# Designing a minibinder for universal stress protein Slr1101

The target is universal stress protein Slr1101 from Astrocoeniina: MNNNTARERRVVIGVDRSQHSARAFQWYVKNMCNAETDRVLVVHAYERPAMAVYPYAHGHAYYEALQLSLKKDKKELEELWQNFEGKCKHYKLNYKLFKEESSRPGEAICKVASDEDAHVIVVGSRGCGTLRRTFLGSVSDYCLHQAHIPVAIIPPPS

The starting binder is: MTLKEFLSKIIFLSNSNSPAEFLDVEGNIIIFDRLRFLFYVSDNKIVLVFDNGTLVLVEWKDDEIISIREISKEEFEELLEED

Predicted complex (target, then binder):
């Protein structure tokens, strides 16, 4: 009777703070989403600040500036997650958040897709760089190593 | 067939490593291998890129597919240059 529970579809959506990620999410919801069977894996890659050499002689101002920068980064990350978690709840999606430390968002997205045995990856065009005109040439080399599953590439709206 | 139904089937077949044959809206056979990429072209057009090098343009209206046809690399590049 019902094989749908055995046929969960895992969809990775790569996100950042840009409007491109918001548009890619909306395209997925409009054109691809099966809310009853989809598990949405929302992936954001962030880079931890480099370890700085700590000043010793005039360190109070530097230390305070560093602490303000770290607090700002934390707040911006929290706002990103609140935004996308809010979208997932609004559309009543089954979702999980993946907060990945990496300087290479494409690698982080592909790693989560592999680790979670995902079925499709959805990204905005900025998430794949400016590949619209060069897709057939350069992307094939990287995608043979990074993804064994389909990748939907959603450009910004006109 | 709706766009969502079509995409669900193509994504499923791609993950199953099972090539499949589809008839386009004109009755021609299109052989789908493993799907590599789905490119948004416009609000009603996408291009599918398969492992075997096949490029397929899919068009829809009101969420219902109205055209599925194989295209050349040259036609694909032209579609990407349209604004």
């Amino acid at each position: 009777m019902n094989n749908n529970t055995a046929r969960e579809r895992r969809v990775v959506i790569g996100v950042d703070r840009s409007q491109h990620s918001a548009r890619a999410f909306q395209w997925y919801v409009k054109n691809m989403c099966n809310a009853e069977t989809d598990r949405v894996l929302v992936v954001h890659a962030y880079e931890r600040p480099a370890m700085a050499v700590y000043p010793y002689a005039h360190g109070h101002a530097y230390y305070e500036a560093l602490q303000l920068s770290l607090k700002k980064d934390k707040k911006e990350l929290e706002e990103l997650w609140q935004n996308f978690e809010g979208k997932c709840k609004h559309y009543k999606l089954n979702y999980k958040l993946f907060k990945e430390e990496s300087s290479r968002p494409g690698e982080a997205i592909c790693k989560v897709a592999s680790d979670e045995d995902a079925h499709v990856i959805v990204v905005g065009s900025r998430g794949c760089g400016t590949l619209r005109r060069t897709f057939l040439g350069s992307v094939s080399d990287y995608c043979l190593h990074q993804a064994h599953i389909p990748v939907a590439i959603i450009p910004p709206p006109s | 067939m709706t766009l969502k139904e079509f995409l669900s089937k193509i994504i499923f077949l791609s993950n199953s490593n099972s090539p499949a044959e589809f008839l386009d809206v004109e009755g021609n056979i299109i052989i789908f291998d493993r799907l590599r990429f789905l490119f948004y072209v416009s609000d009603n057009k996408i291009v599918l890129v398969f492992d075997n090098g096949t490029l397929v343009l899919v068009e829809w209206k009101d969420d219902e597919i109205i055209s599925i046809r194989e295209i050349s690399k040259e036609e694909f590049e032209e579609l990407l240059e349209e604004d």

All structures and binding effects here are computer predictions rather than laboratory measurements.

## Leu38Tyr + Glu82Lys

Leu38, on the binder's third strand, packs against the target's Trp27 and Ala152, while Glu82 has no steady contact. Does Leu38Tyr + Glu82Lys leave binding unchanged?

No, predicted binding drops sharply. Tyr38 trades Trp27 for the target's Met32, the binder shifts, and its Tyr40 loses a backbone hydrogen bond to the target's Ile153. Tyrosine's hydroxyl may suit this greasy patch poorly.

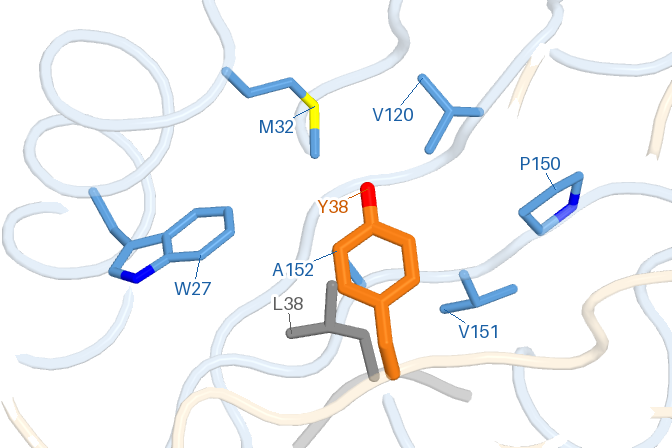
Leu38Tyr near Trp27, Met32 and Ala152, with the old side chain gray, the new one orange and target residues blue. These views use one predicted model apiece and draw its polar contacts as dashes; a bond that most other predictions lack is treated as absent in the text.

## Ile11Phe + Ser14Asp + Phe39Ile

The binder's first helix rests Ile11 against the target's Met32, His119 and Val120, and Ser14 grazes Pro150. Phe39 meets the target's Ile153. Does changing all three leave binding intact?

No, the design is predicted to be far worse, with no reliable bound arrangement. Crowding at 11 or a charge at 14 could be responsible.

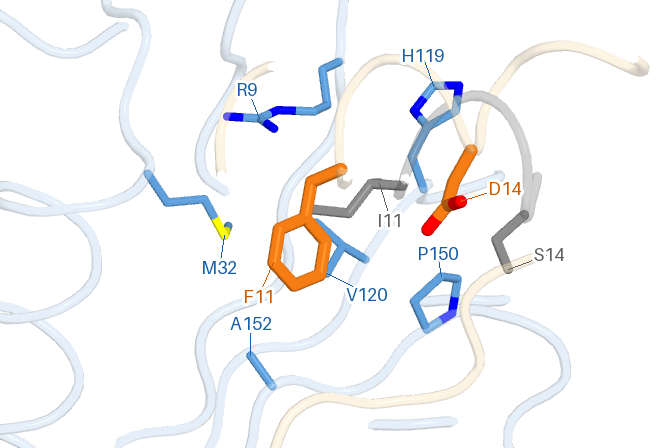
Ile11Phe and Ser14Asp near the target's Met32, His119, Val120 and Pro150.

## Phe37Leu + Trp60Thr

Phe37 lies against the target's Val151 and Ile153, and Trp60 brushes Asn31. Suppose these mutations impair recognition. True?

Not true; predicted recognition stays about steady. Leu37 keeps Ile153 and reaches the target's Leu144, while Thr60 makes no lasting contact. Position 37 apparently needs no ring.

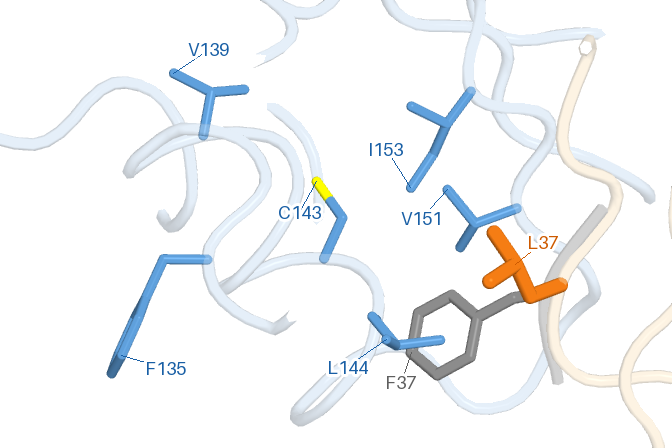
Phe37Leu near the target's Leu144, Val151 and Ile153.

## Leu7Met + Ser8Gln + Leu55Arg

Leu7 packs against the target's Met32, Ser8 skims Arg9 and Asn34, and Leu55 has no regular partner. Might this variant be expected to bind more poorly?

Yes, poorer binding is expected. Gln8 settles against Asn34, but Met7 only brushes Met32 and its neighbors. Looser hydrophobic packing may contribute.

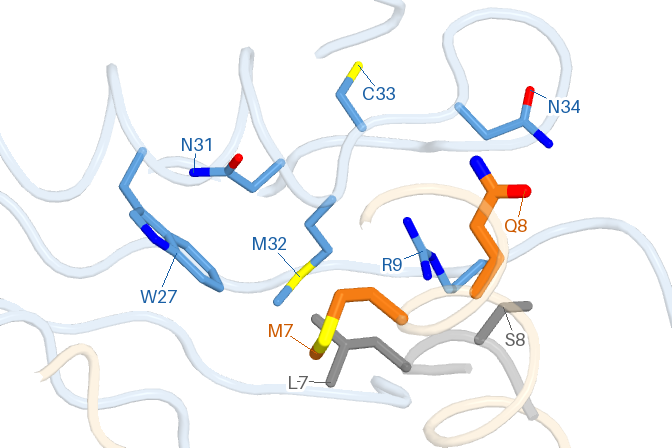
Leu7Met and Ser8Gln near the target's Arg9, Met32 and Asn34.

## Ser14Leu + Phe37Gln

Ser14 sits lightly beside the target's Pro150, and Phe37 covers Val151 and Ile153. Is this variant worse than the best design so far?

Yes, far worse in the prediction, which cannot place it confidently. Polar glutamine probably suits those hydrophobic partners badly, though Leu14 could also crowd the interface.

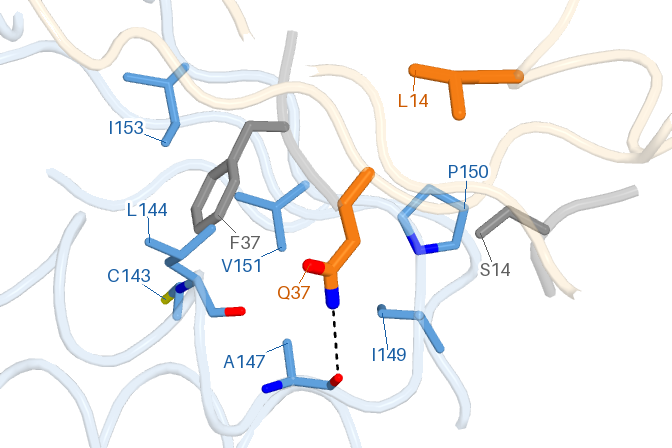
Phe37Gln and Ser14Leu near the target's Pro150, Val151 and Ile153.

## Leu7Gly + Phe12Asp + Phe76Tyr

Leu7 contacts the target's Met32, and Phe76, on the second helix, contacts Leu136. Phe12 has no steady partner. Would these mutations compromise the binder's hold?

Yes, the predicted hold is much weaker, with no convincing complex. Glycine removes a packing side chain and tends to destabilize helices, but any of the three could matter.

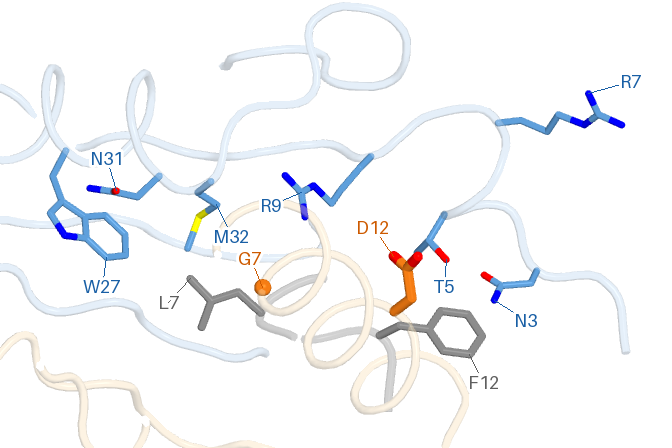
Leu7Gly and Phe12Asp near the target's Arg7, Arg9 and Met32.

## Ile11Val + Arg36Tyr + Leu38Gln

Ile11 meets the target's Met32, His119 and Val120, Arg36 meets Leu144, and Leu38 meets Trp27 and Ala152. Do these mutations leave binding unchanged?

No, predicted binding falls steeply, and the binder's placement is uncertain. Burying glutamine's amide at 38 is one plausible cost.

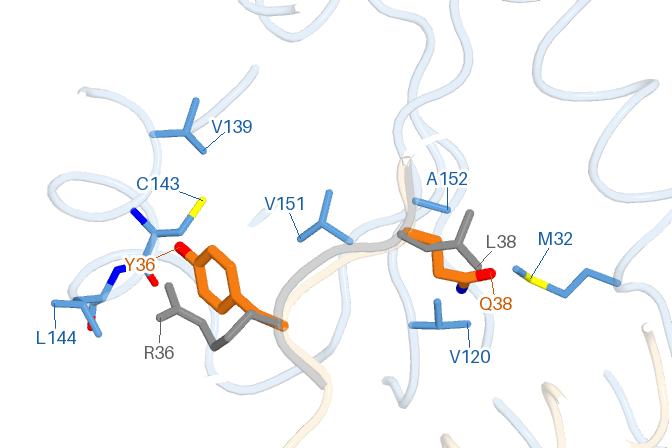
Arg36Tyr and Leu38Gln, laid onto the earlier design's pose, near the target's Met32, Leu144 and Ala152.

## Leu38Tyr + Phe76Gly

Leu38 rests on the target's Trp27 and Ala152, and Phe76 on Leu136. Does this pair leave binding intact?

No, predicted binding is badly impaired. Tyr38 keeps both partners, but Gly76 loses Leu136, and the binder's Ile11 leaves the target's Met32. Both tyrosine designs fare badly, casting suspicion on position 38 without isolating it.

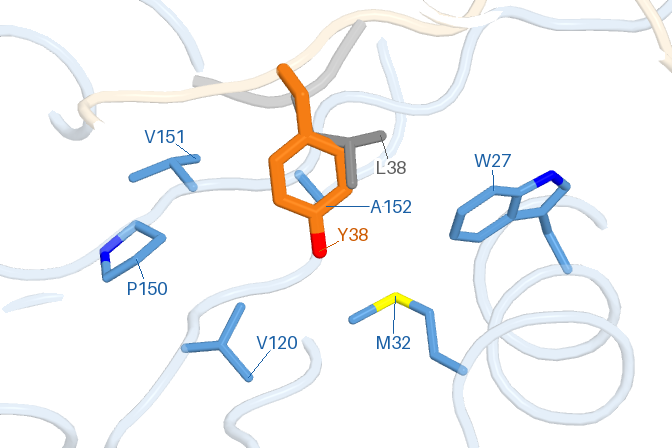
Leu38Tyr near the target's Trp27, Met32 and Ala152.

## Arg34Ser + Phe37Tyr

Arg34, in a binder loop, grazes the target's His148, while Phe37 packs against Val151 and Ile153. Is it true that these mutations would impair recognition?

No, predicted recognition is about the same. Ser34 loses its light contact and Tyr37 keeps only Val151. Position 37 seems to accept varied, largely hydrophobic side chains.

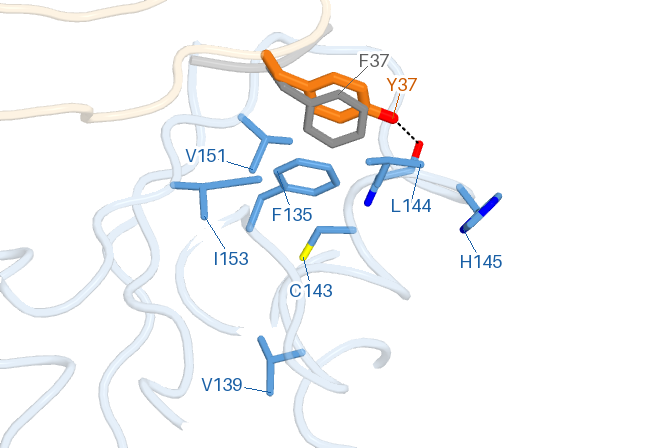
Phe37Tyr near the target's Val151 and Ile153.

## Leu38Thr + Phe39Leu

Leu38 touches the target's Trp27 and Ala152, and its backbone hydrogen-bonds to Val151 and Ile153. Phe39 also leans on Ile153. Might this variant bind more poorly?

Yes, weaker binding is expected. Leu39 retains its partner, and Thr38 keeps the backbone bonds but loses its packing. Strand pairing apparently needs hydrophobic support.

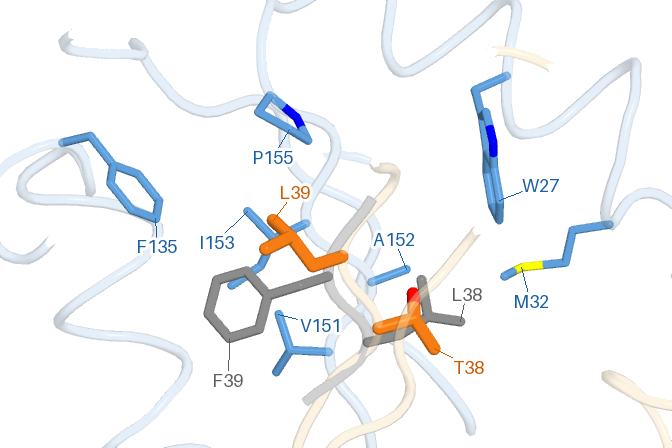
Leu38Thr and Phe39Leu near the target's Trp27, Ala152 and Ile153.

## Lys4Glu + Leu55Val

Lys4 lies along the target's Asn31 and Met32 and hydrogen-bonds to the backbone of Cys33. Leu55 has no lasting contact. Is this variant worse than the best design so far?

Yes, it is predicted to be worse. Glu4 merely brushes these residues and loses the bond, probably because a carboxylate cannot donate to a backbone carbonyl as lysine can.

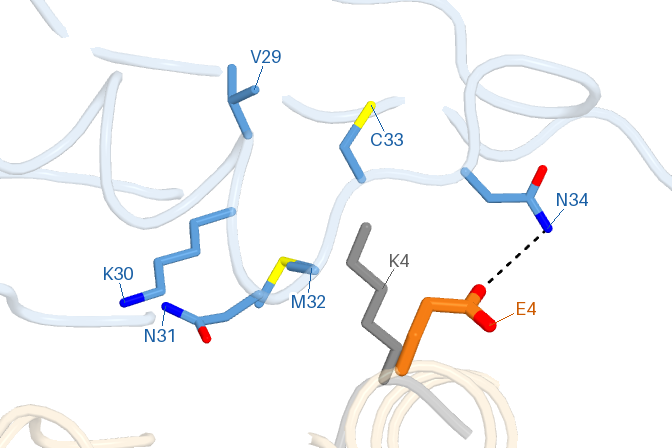
Lys4Glu near the target's Asn31, Met32 and Cys33.

## Arg36Tyr + Lys73Phe

Arg36 packs against the target's Leu144 and pairs with Val151 through the backbone. Lys73 has no regular partner. Would these mutations compromise the hold?

Yes, the predicted hold weakens. Tyr36 keeps both contacts and adds a hydrogen bond to Leu144's backbone, while the binder's Leu80 leaves the target's Arg132. The contacts offer no clear explanation.

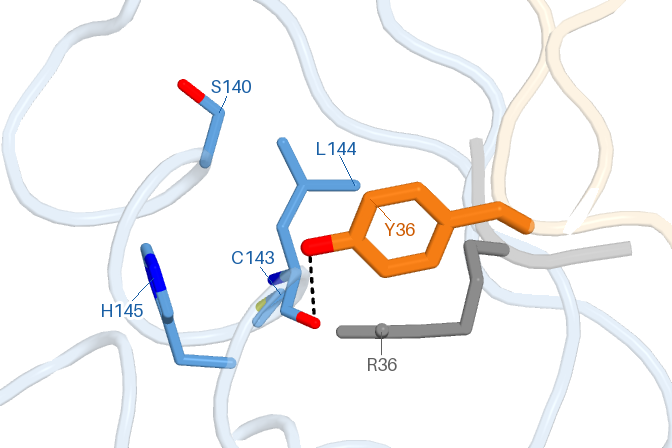
Arg36Tyr near the target's Cys143 and Leu144.

## Tyr40Ala + Phe50Leu

Tyr40 covers the target's Trp27, Ile154 and Pro155, with a backbone bond to Ile153. Phe50 makes no steady contact. Does this pair leave binding unchanged?

No, predicted binding rises greatly, and this becomes the best design so far. Ala40 keeps everything except Pro155, and the binder's Ile46 now reaches Trp27, although Arg36 and Leu80 lose their packing. Removing the ring may let the surfaces settle together, but Leu50 could also help through the binder's fold.

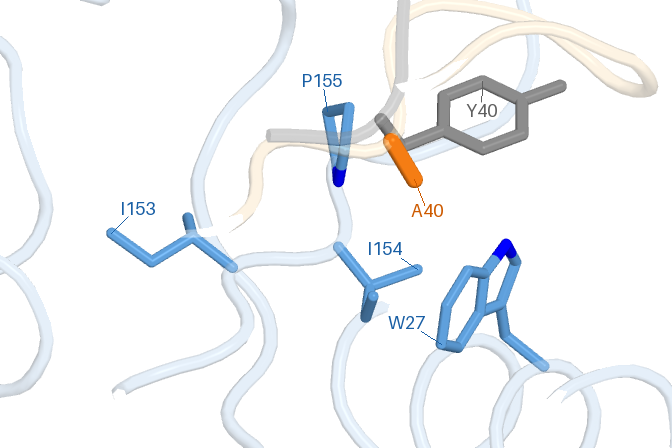
Tyr40Ala near the target's Trp27, Ile154 and Pro155.

## Arg36His + Phe39Tyr + Asp83Gln

In this new background, Arg36 offers only its backbone bond to the target's Val151. Phe39 meets Ile153, and Asp83 grazes Cys128 and Ser158. Do these mutations leave binding intact?

Yes, and predicted binding improves, so all three are kept. His36 packs against the target's Leu144 and hydrogen-bonds to its backbone, Tyr39 adds Pro155, and Gln83 remains peripheral. Fuller packing along the strand may help, though Tyr36 made the same contacts as His36 in a poorer design.

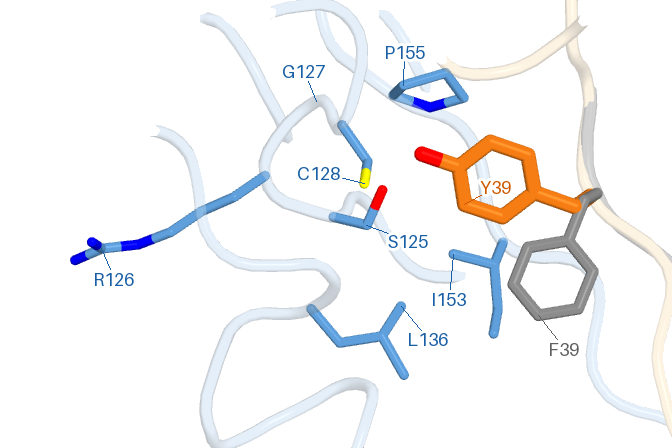
Phe39Tyr near the target's Leu136, Ile153 and Pro155.

## Leu38Phe + Ala40Arg

Leu38 contacts the target's Trp27 and Ala152, and Ala40 contacts Trp27 and Ile154. Suppose enlarging both impairs recognition. True?

Not true; predicted recognition holds about level, and neither mutation is kept. Phe38 adds the target's Met32, and Arg40 hydrogen-bonds to the backbones of Pro155 and Pro156. The binder's Leu7 and Ile11 lose Met32, perhaps offsetting those gains. Bulk alone seems not to explain the earlier trouble with Tyr38.

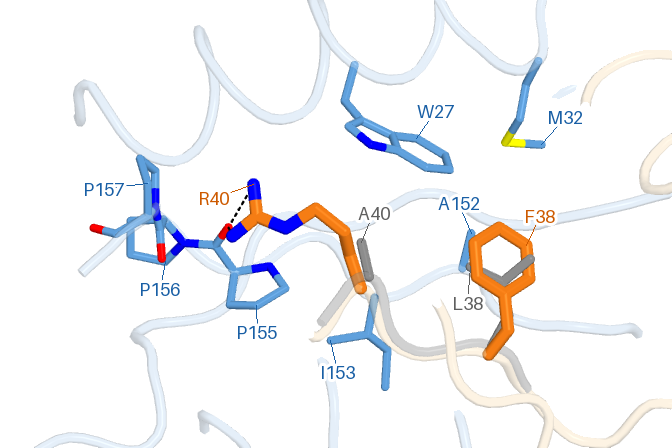
Leu38Phe and Ala40Arg near the target's Trp27, Met32, Pro155 and Pro156.

## Phe12Tyr + Ile46Val

Phe12 skims the target's Arg7, and Ile46 packs against Trp27. Might this variant bind more poorly?

No, binding should be similar, and the best design so far stays. Neither new residue holds a steady contact, suggesting that Ile46's contact with Trp27 is dispensable.

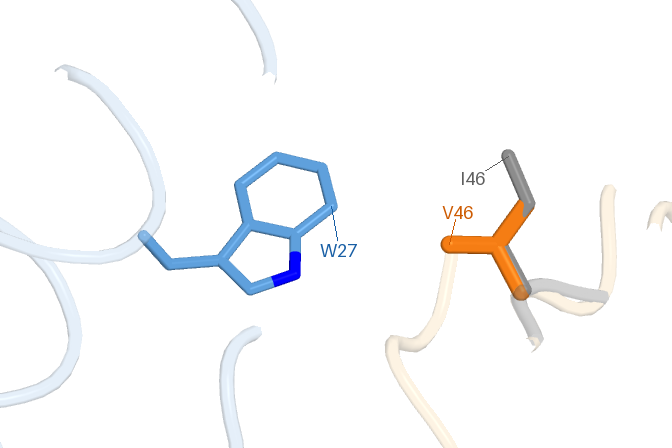
Ile46Val near the target's Trp27.

## What this target wants from a binder

The best design carries Arg36His + Phe39Tyr + Tyr40Ala + Phe50Leu + Asp83Gln. It has a confidently modelled interface and is predicted to bind far better than the start.

Its sequence is: MTLKEFLSKIIFLSNSNSPAEFLDVEGNIIIFDRLHFLYAVSDNKIVLVLDNGTLVLVEWKDDEIISIREISKEEFEELLEEQ

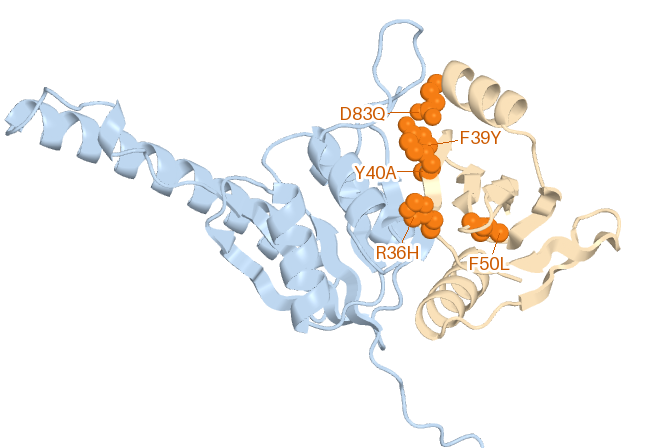
The final complex, with the target pale blue, the binder pale orange and side chains that differ from the start as orange spheres.

The predictions favor a binder strand, residues 36 to 40, that pairs with the target's Val151 to Ile153 through backbone hydrogen bonds. Along it, they favor histidine at 36, a largely hydrophobic residue at 37, leucine or possibly phenylalanine at 38, and tyrosine at 39. Alanine at 40 accompanies the largest gain, although arginine is tolerated alongside Phe38.

On the binder's first helix, they favor Lys4 as a hydrogen bond donor to the target's Cys33, Leu7 and Ile11 against Met32, and a small serine at 14 beside Pro150.

The predictions argue against polar groups at 38, glutamine at 37, glutamate at 4, and glycine at 7 or 76. Every design changes several residues at once, so these preferences remain inferences.